Interviewer: The target is a head-tail adaptor protein from Phascolarctobacterium, with the sequence MNPGKLNKRIDLLESVWSGDGQGGRKQEWNLFRNVAAAVVQQAFSSAAIQGAESSLAITEITIRKIPVELTGWRVRYKNEIYEVLSCDNTAADRTILQCRKIVKR

The starting minibinder is NSAFFAIIRVIRSQGLSRRVQRALKRLLRRLLRQLRRAIRRRRSRRALRKLRLRIAQQLFQVMVAQGLSQSQLEAIIVEAFRQFSRMIRSQ

Predicted starting complex, target first:
Amino acid sequence: MNPGKLNKRIDLLESVWSGDGQGGRKQEWNLFRNVAAAVVQQAFSSAAIQGAESSLAITEITIRKIPVELTGWRVRYKNEIYEVLSCDNTAADRTILQCRKIVKR
Amino acid sequence: NSAFFAIIRVIRSQGLSRRVQRALKRLLRRLLRQLRRAIRRRRSRRALRKLRLRIAQQLFQVMVAQGLSQSQLEAIIVEAFRQFSRMIRSQ
């Protein structure tokens, strides 16, 4: 693989649990690290006969290897938030994430 | 053949009928054969990534035609794409 196109910047966001003053916990997302990345959008679609379409967007993000399991973390890129659905650390020099954009209305 | 079994494991976890699972299994075998052949023939990484996208799209189209839900589509495509990416990198 030739990852010479790590020409984007992303924020890796780690969940942090803190007290809510009631003995419970709330989830917050803190910057863990800003890193160089390659970001590739993959969109899949199929036209439905009934007029409804089915579509799926998966964003593949490649970064230099981080020896941390990032599944369930978030990524911020260009003011969009992504959920990390899978994390592949098997390559020697790269970590590859498959992400879904978190859509807000 | 670890990619096949990993993707099949996800397919089997989705509550699909045996007929649909069989159809997806047959399709997946065909798609993986194409990717393995391209890897064996030492196609460029760019060509392999294009093939990966095309076979993932073919899988998606068939799954939509079979009536899979959005969550089922996502689970299977994410695992398939992960496995295809691993196959390309193992070169």

Designer: Every structure and every change in binding discussed here comes from prediction, not measurement.

Interviewer: What happens with A56V and F60Q together, in the binder's third helix?

Designer: The calculation strongly disfavors this mutant. In the starting design, A56 rests against the target's F44, while F60 spreads across target strand residues F44, S45, S46, S54, S55 and L56. The mutant cannot be placed reliably on the target. Exchanging a broad aromatic ring for a polar amide seems costly, but the bulkier valine could also contribute.

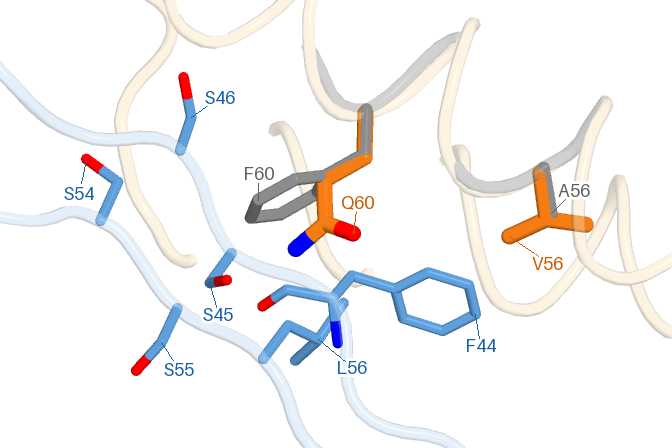
F60Q and A56V near target F44, S46 and L56, with the mutant laid onto the earlier pose, old side chains in gray, new ones in orange and target residues in blue. These views use one predicted model apiece and draw its polar contacts as dashes; some don't hold up in repeat predictions, and the text doesn't count them.

Interviewer: What about R45K, in the same helix?

Designer: Predicted affinity is essentially unchanged. Neither arginine nor lysine makes a lasting contact with the target here, and the charge is preserved. The starting design remains the current lead.

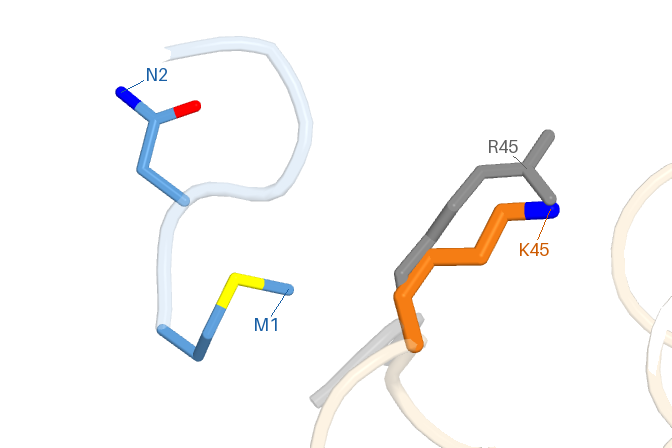
R45K with target M1 and N2.

Interviewer: And Q61L, also in helix three?

Designer: The calculation is indifferent to it. Glutamine only grazes the target's S45 and S46, and leucine settles against S46. A small polar serine probably offers leucine little hydrophobic surface to bury. The substitution is not kept.

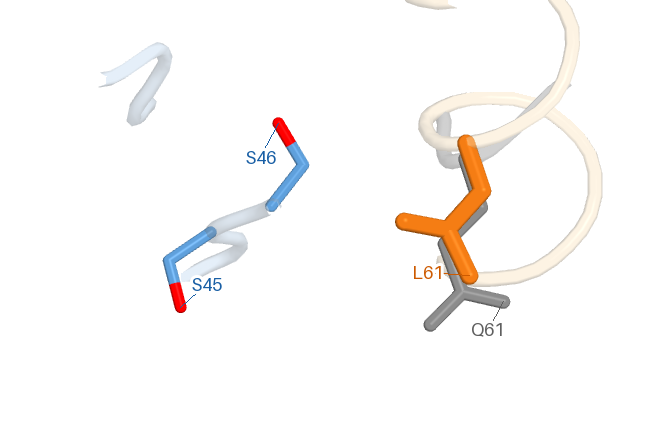
Q61L beside target S45 and S46.

Interviewer: How does R45L fare with F81Y, in the fourth helix?

Designer: The pair is expected to leave affinity about where it is. Position 45 still has no stable partner. Tyrosine retains phenylalanine's contacts with target Q42 and F44 and adds a hydrogen bond to Q42, while the binder's Q61 meets target S46. An added hydrogen bond need not pay, since polar groups give up water to form it. Neither substitution carries forward.

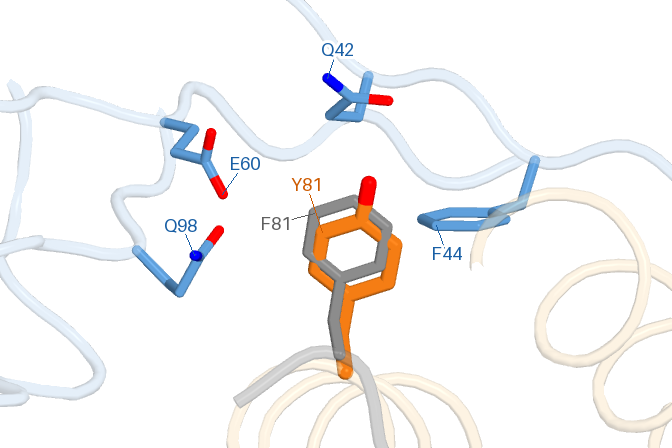
F81Y among target Q42, F44, E60 and Q98.

Interviewer: What do F60S and V64S do together?

Designer: They are expected to reduce affinity sharply. Binder V64, a turn along helix three from F60, normally touches target S46 and S54. With serines at both positions, no trustworthy binding arrangement emerges. Stripping this much nonpolar surface is the likely cause, though the pair doesn't reveal each substitution's share.

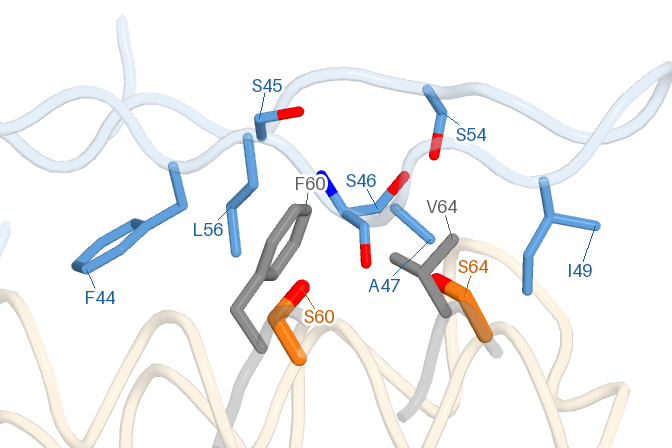
F60S and V64S near target F44, S46, S54 and L56.

Interviewer: What about L73M, in helix four?

Designer: It makes no appreciable difference to the calculation. Leucine skims target S54 and L56, and methionine only brushes L56. Elsewhere, binder V64 gains contact with target A48, while binder I77 loses target F44. Position 73 looks peripheral, and leucine stays.

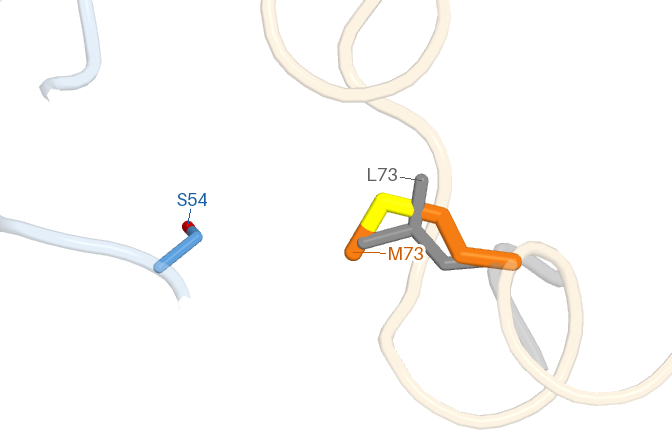
L73M near target S54.

Interviewer: And R89Y, toward the end of that helix?

Designer: This one is favored by the calculation. Arginine touches target I96, whereas tyrosine lies against both I96 and R94. Binder F81 also gains contact with target Q98, and binder S85 with I96. An aromatic ring plausibly suits the hydrophobic isoleucine and the long arginine side chain, and it removes a positive charge near R94. This mutant becomes the current lead.

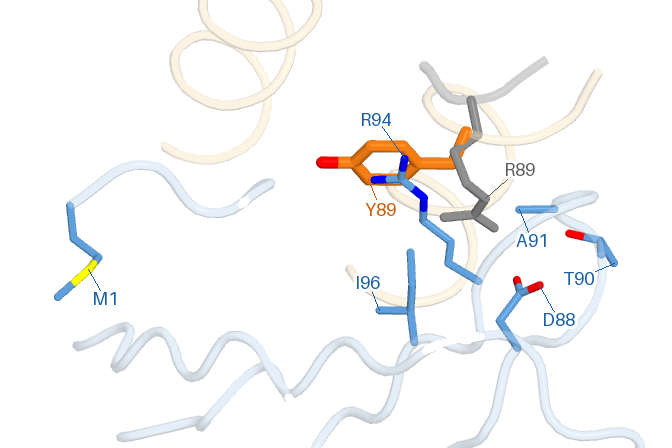
R89Y near target T90, A91, R94 and I96.

Interviewer: On that background, what about R52F in helix three with R86Y in helix four?

Designer: The combination is expected to reduce affinity. R52 forms a salt bridge with target E60, which phenylalanine gives up for a glancing touch on S86. R86 lies against target D88 and T90, but tyrosine finds no consistent partner. Binder S85 also loses its hydrogen bond to E60 and its contact with I96. Both arginines face acidic residues, so either lost charge could matter. Both are retained.

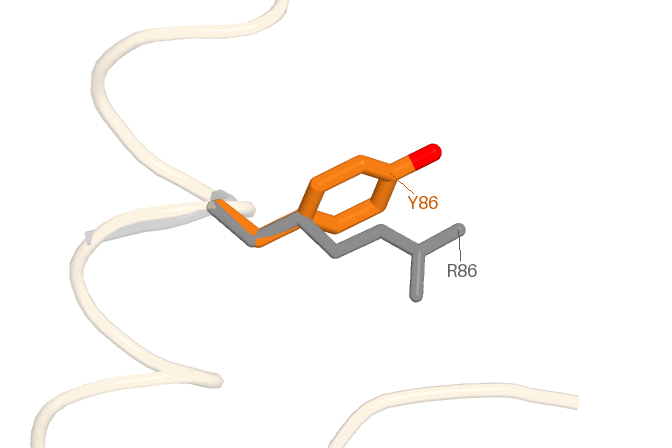
R86Y with the old binder laid onto the new pose and no target residue close enough to draw.

Interviewer: What does Y89K do?

Designer: The calculation disfavors it. Lysine still reaches target R94 and I96, but binder S85 loses I96 and binder R86 loses target T90. Both positively charged residues tried at 89 fare worse than tyrosine, suggesting that a neutral ring is a better neighbor for R94. Y89 stays.

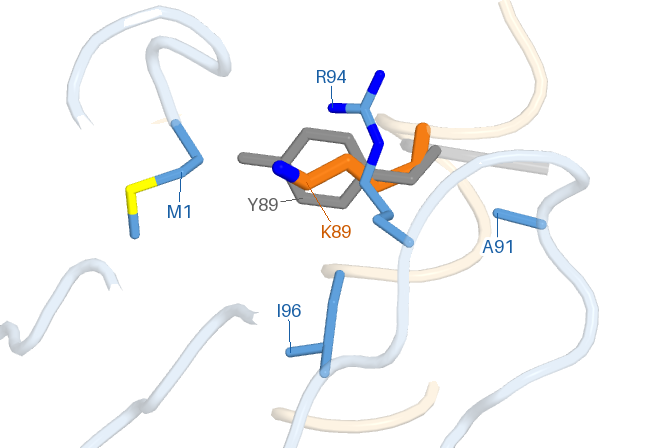
Y89K near target A91, R94 and I96.

Interviewer: How about L73F?

Designer: Expected affinity holds roughly level. Phenylalanine makes fuller contact with target S54 and L56 than leucine does, but binder E74 loses target L85 and binder I77 loses target F44. The gains and losses may cancel, and the current lead stands.

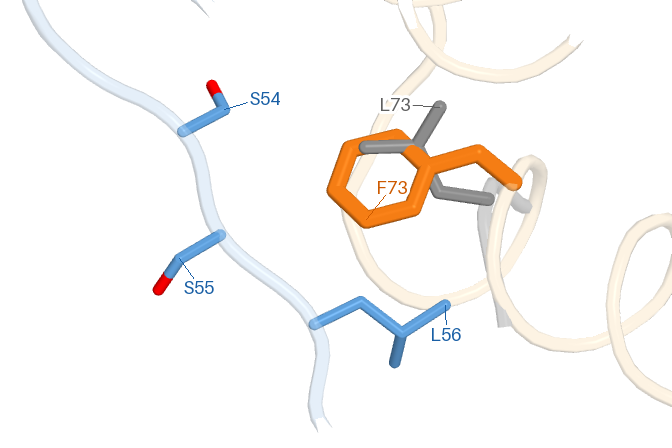
L73F beside target S54, S55 and L56.

Interviewer: What about F60T on its own?

Designer: It is disfavored by the calculation. Where phenylalanine covers the patch from target F44 to L56, threonine just grazes F44. Binder Q57 also loses its hydrogen bond to the target's S45 backbone, and V64 loses S46 and S54. This single substitution suggests that the large ring both fills the patch and keeps its neighbors seated, so F60 is kept.

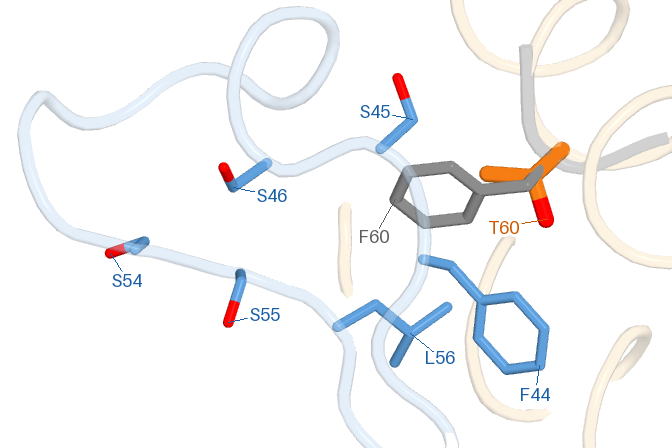
F60T near target F44, S45, S46, S54, S55 and L56.

Interviewer: And F60I with S90E, in the binder's terminal loop?

Designer: A large drop in affinity is predicted. In the current lead, S90 hydrogen-bonds to target T90 and F60 covers its usual patch, but the mutant's placement is too uncertain to assign contacts. Isoleucine may lack the ring's breadth despite being hydrophobic, though glutamate could share the blame. Neither is adopted.

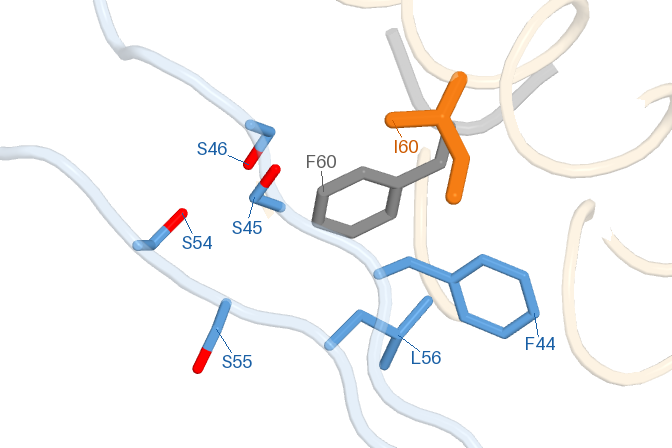
F60I near target F44, S45, S46, S54, S55 and L56.

Interviewer: What happens with E74Y, in helix four?

Designer: The calculation neither favors nor disfavors it. Glutamate lies along target L56, L85 and R100, forming a salt bridge with R100. Tyrosine touches the same residues and trades that bridge for a hydrogen bond to the target's A57 backbone, while binder F81 and S85 lose contact with Q98 and I96, respectively. The negative charge appears replaceable, but E74 stays.

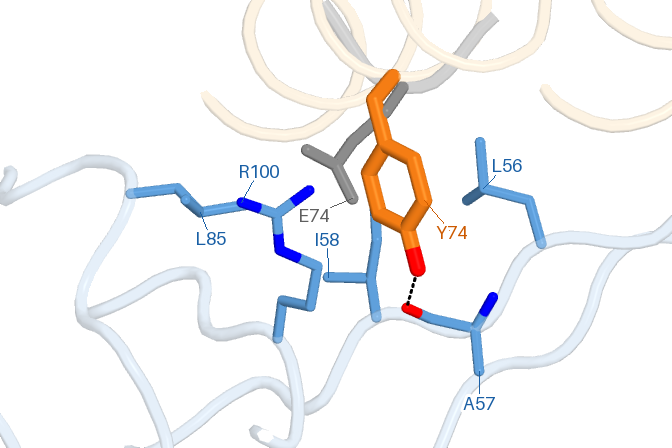
E74Y among target L56, A57, L85 and R100.

Interviewer: And S90D?

Designer: Little change in affinity is expected. Serine's hydrogen bond to target T90 disappears, and aspartate forms nothing lasting in its place. That bond at the binder's tail probably contributes little. The current lead is unchanged.

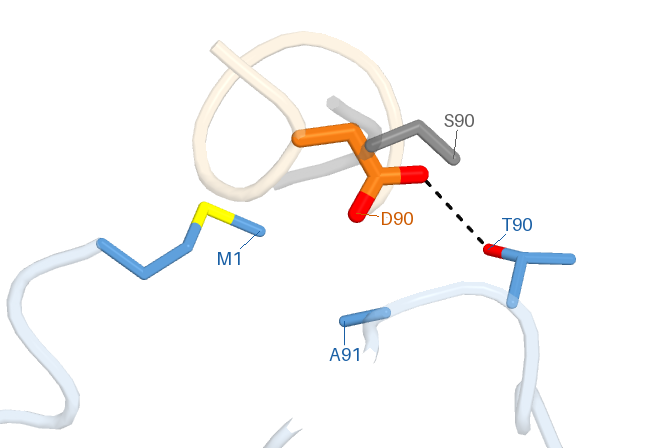
S90D near target T90 and A91.

Interviewer: What about R52K together with R82K, in helix four?

Designer: This mutant is expected to enhance affinity. K52 preserves the salt bridge with target E60, and position 82 shifts from target S86 to D88, although binder L53 loses target F44. Putting lysine against an acidic residue may help, but neither substitution is isolated, so the credit belongs to the pair. Both enter the current lead.

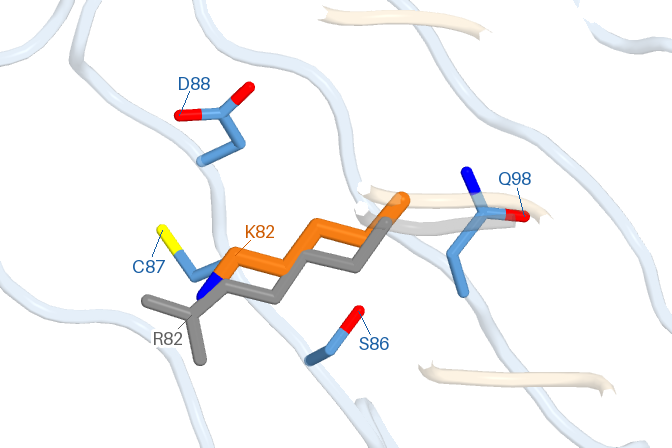
R82K near target S86, C87, D88 and Q98.

Interviewer: How does E74D fare?

Designer: It is heavily disfavored by the calculation. Aspartate keeps the salt bridge with target R100 but, being a carbon shorter, loses the snug contact with L56, L85 and R100. Tyrosine keeps that contact without the charge and is tolerated, so reaching across this surface seems to matter more than the bridge. Glutamate remains.

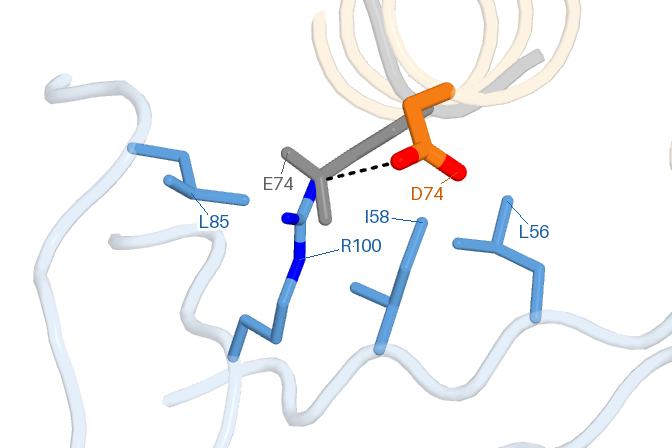
E74D near target L56, I58, L85 and R100.

Interviewer: And F81L?

Designer: The calculation favors it. Leucine touches the same target residues as phenylalanine: Q42, F44, I58 and Q98. Meanwhile, binder K52 gains a hydrogen bond to Q42 and L53 regains F44, though Q57 loses F44. The smaller side chain may let the helices settle better, but the contacts alone don't establish that. L81 joins the current lead.

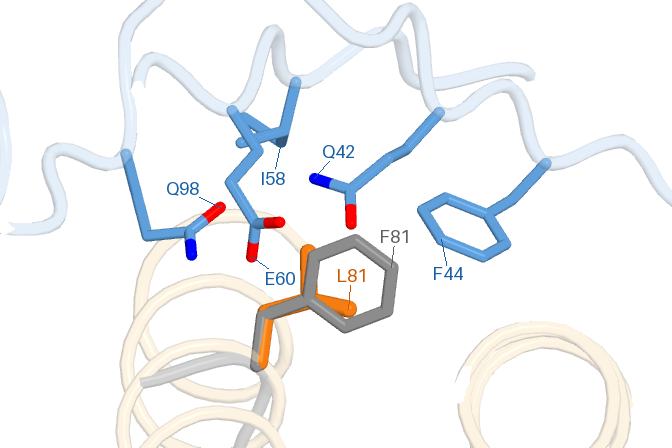
F81L among target Q42, F44, I58 and Q98.

Interviewer: What about L53K, in helix three?

Designer: Predicted affinity scarcely moves. Leucine rests against target Q42 and F44, whereas lysine only brushes Q41 and F44. Leucine's contact with F44 comes and goes among the mutants, so it is probably secondary. The substitution is left out.

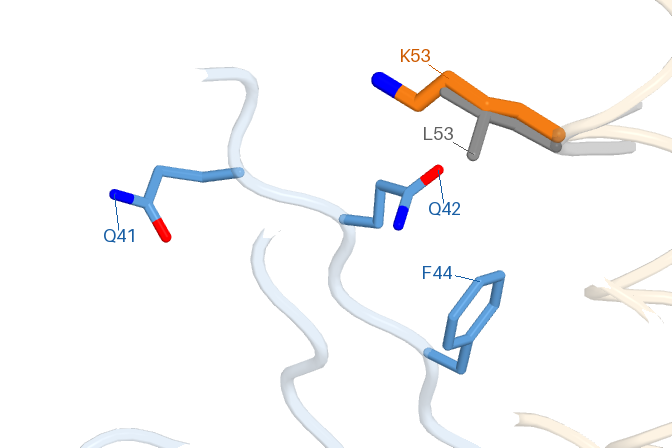
L53K near target Q41, Q42 and F44.

Interviewer: Which design comes out best overall?

Designer: The one carrying R52K, F81L, R82K and R89Y. It is strongly favored over the start by the calculation, and its interface is modelled with confidence. Its sequence is NSAFFAIIRVIRSQGLSRRVQRALKRLLRRLLRQLRRAIRRRRSRRALRKLKLRIAQQLFQVMVAQGLSQSQLEAIIVEALKQFSRMIYSQ

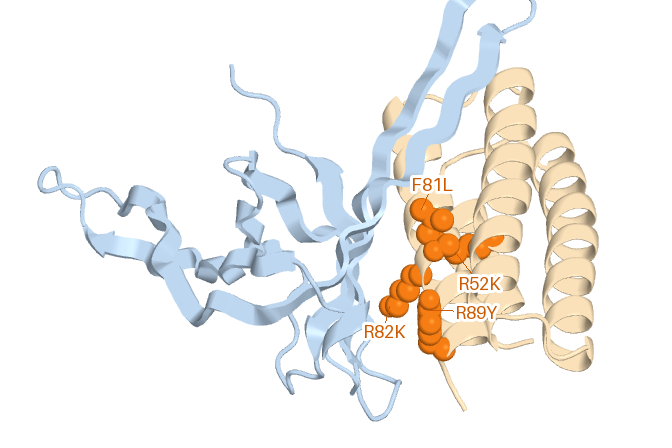
The whole final complex, with the target in pale blue, the binder in pale orange and side chains that differ from the start as orange spheres.

Interviewer: What does this target want from a binder?

Designer: The predictions favor two helices laid across its strands, with a broad aromatic ring at binder position 60 covering the patch around target F44 and L56. Binder A56, V64, I77 and V78 supply further nonpolar contact, and Q57 and Q70 hydrogen-bond to the target's backbone. Position 74 needs enough reach to lie along target L56, L85 and R100, as glutamate or tyrosine does. Leucine is preferred to phenylalanine at 81, and tyrosine is preferred at 89, against target R94 and I96.

The favored design also sets positive side chains against the target's acidic residues, with K52 at E60 and K82 and R86 at D88, while binder S85 hydrogen-bonds to E60. Positions 45, 53, 61, 73 and 90 show some tolerance but no predicted gain. The calculations argue against shrinking F60, shortening E74 to aspartate, placing a positive charge at 89, or exchanging the positive residues at 52 and 86 together for aromatics.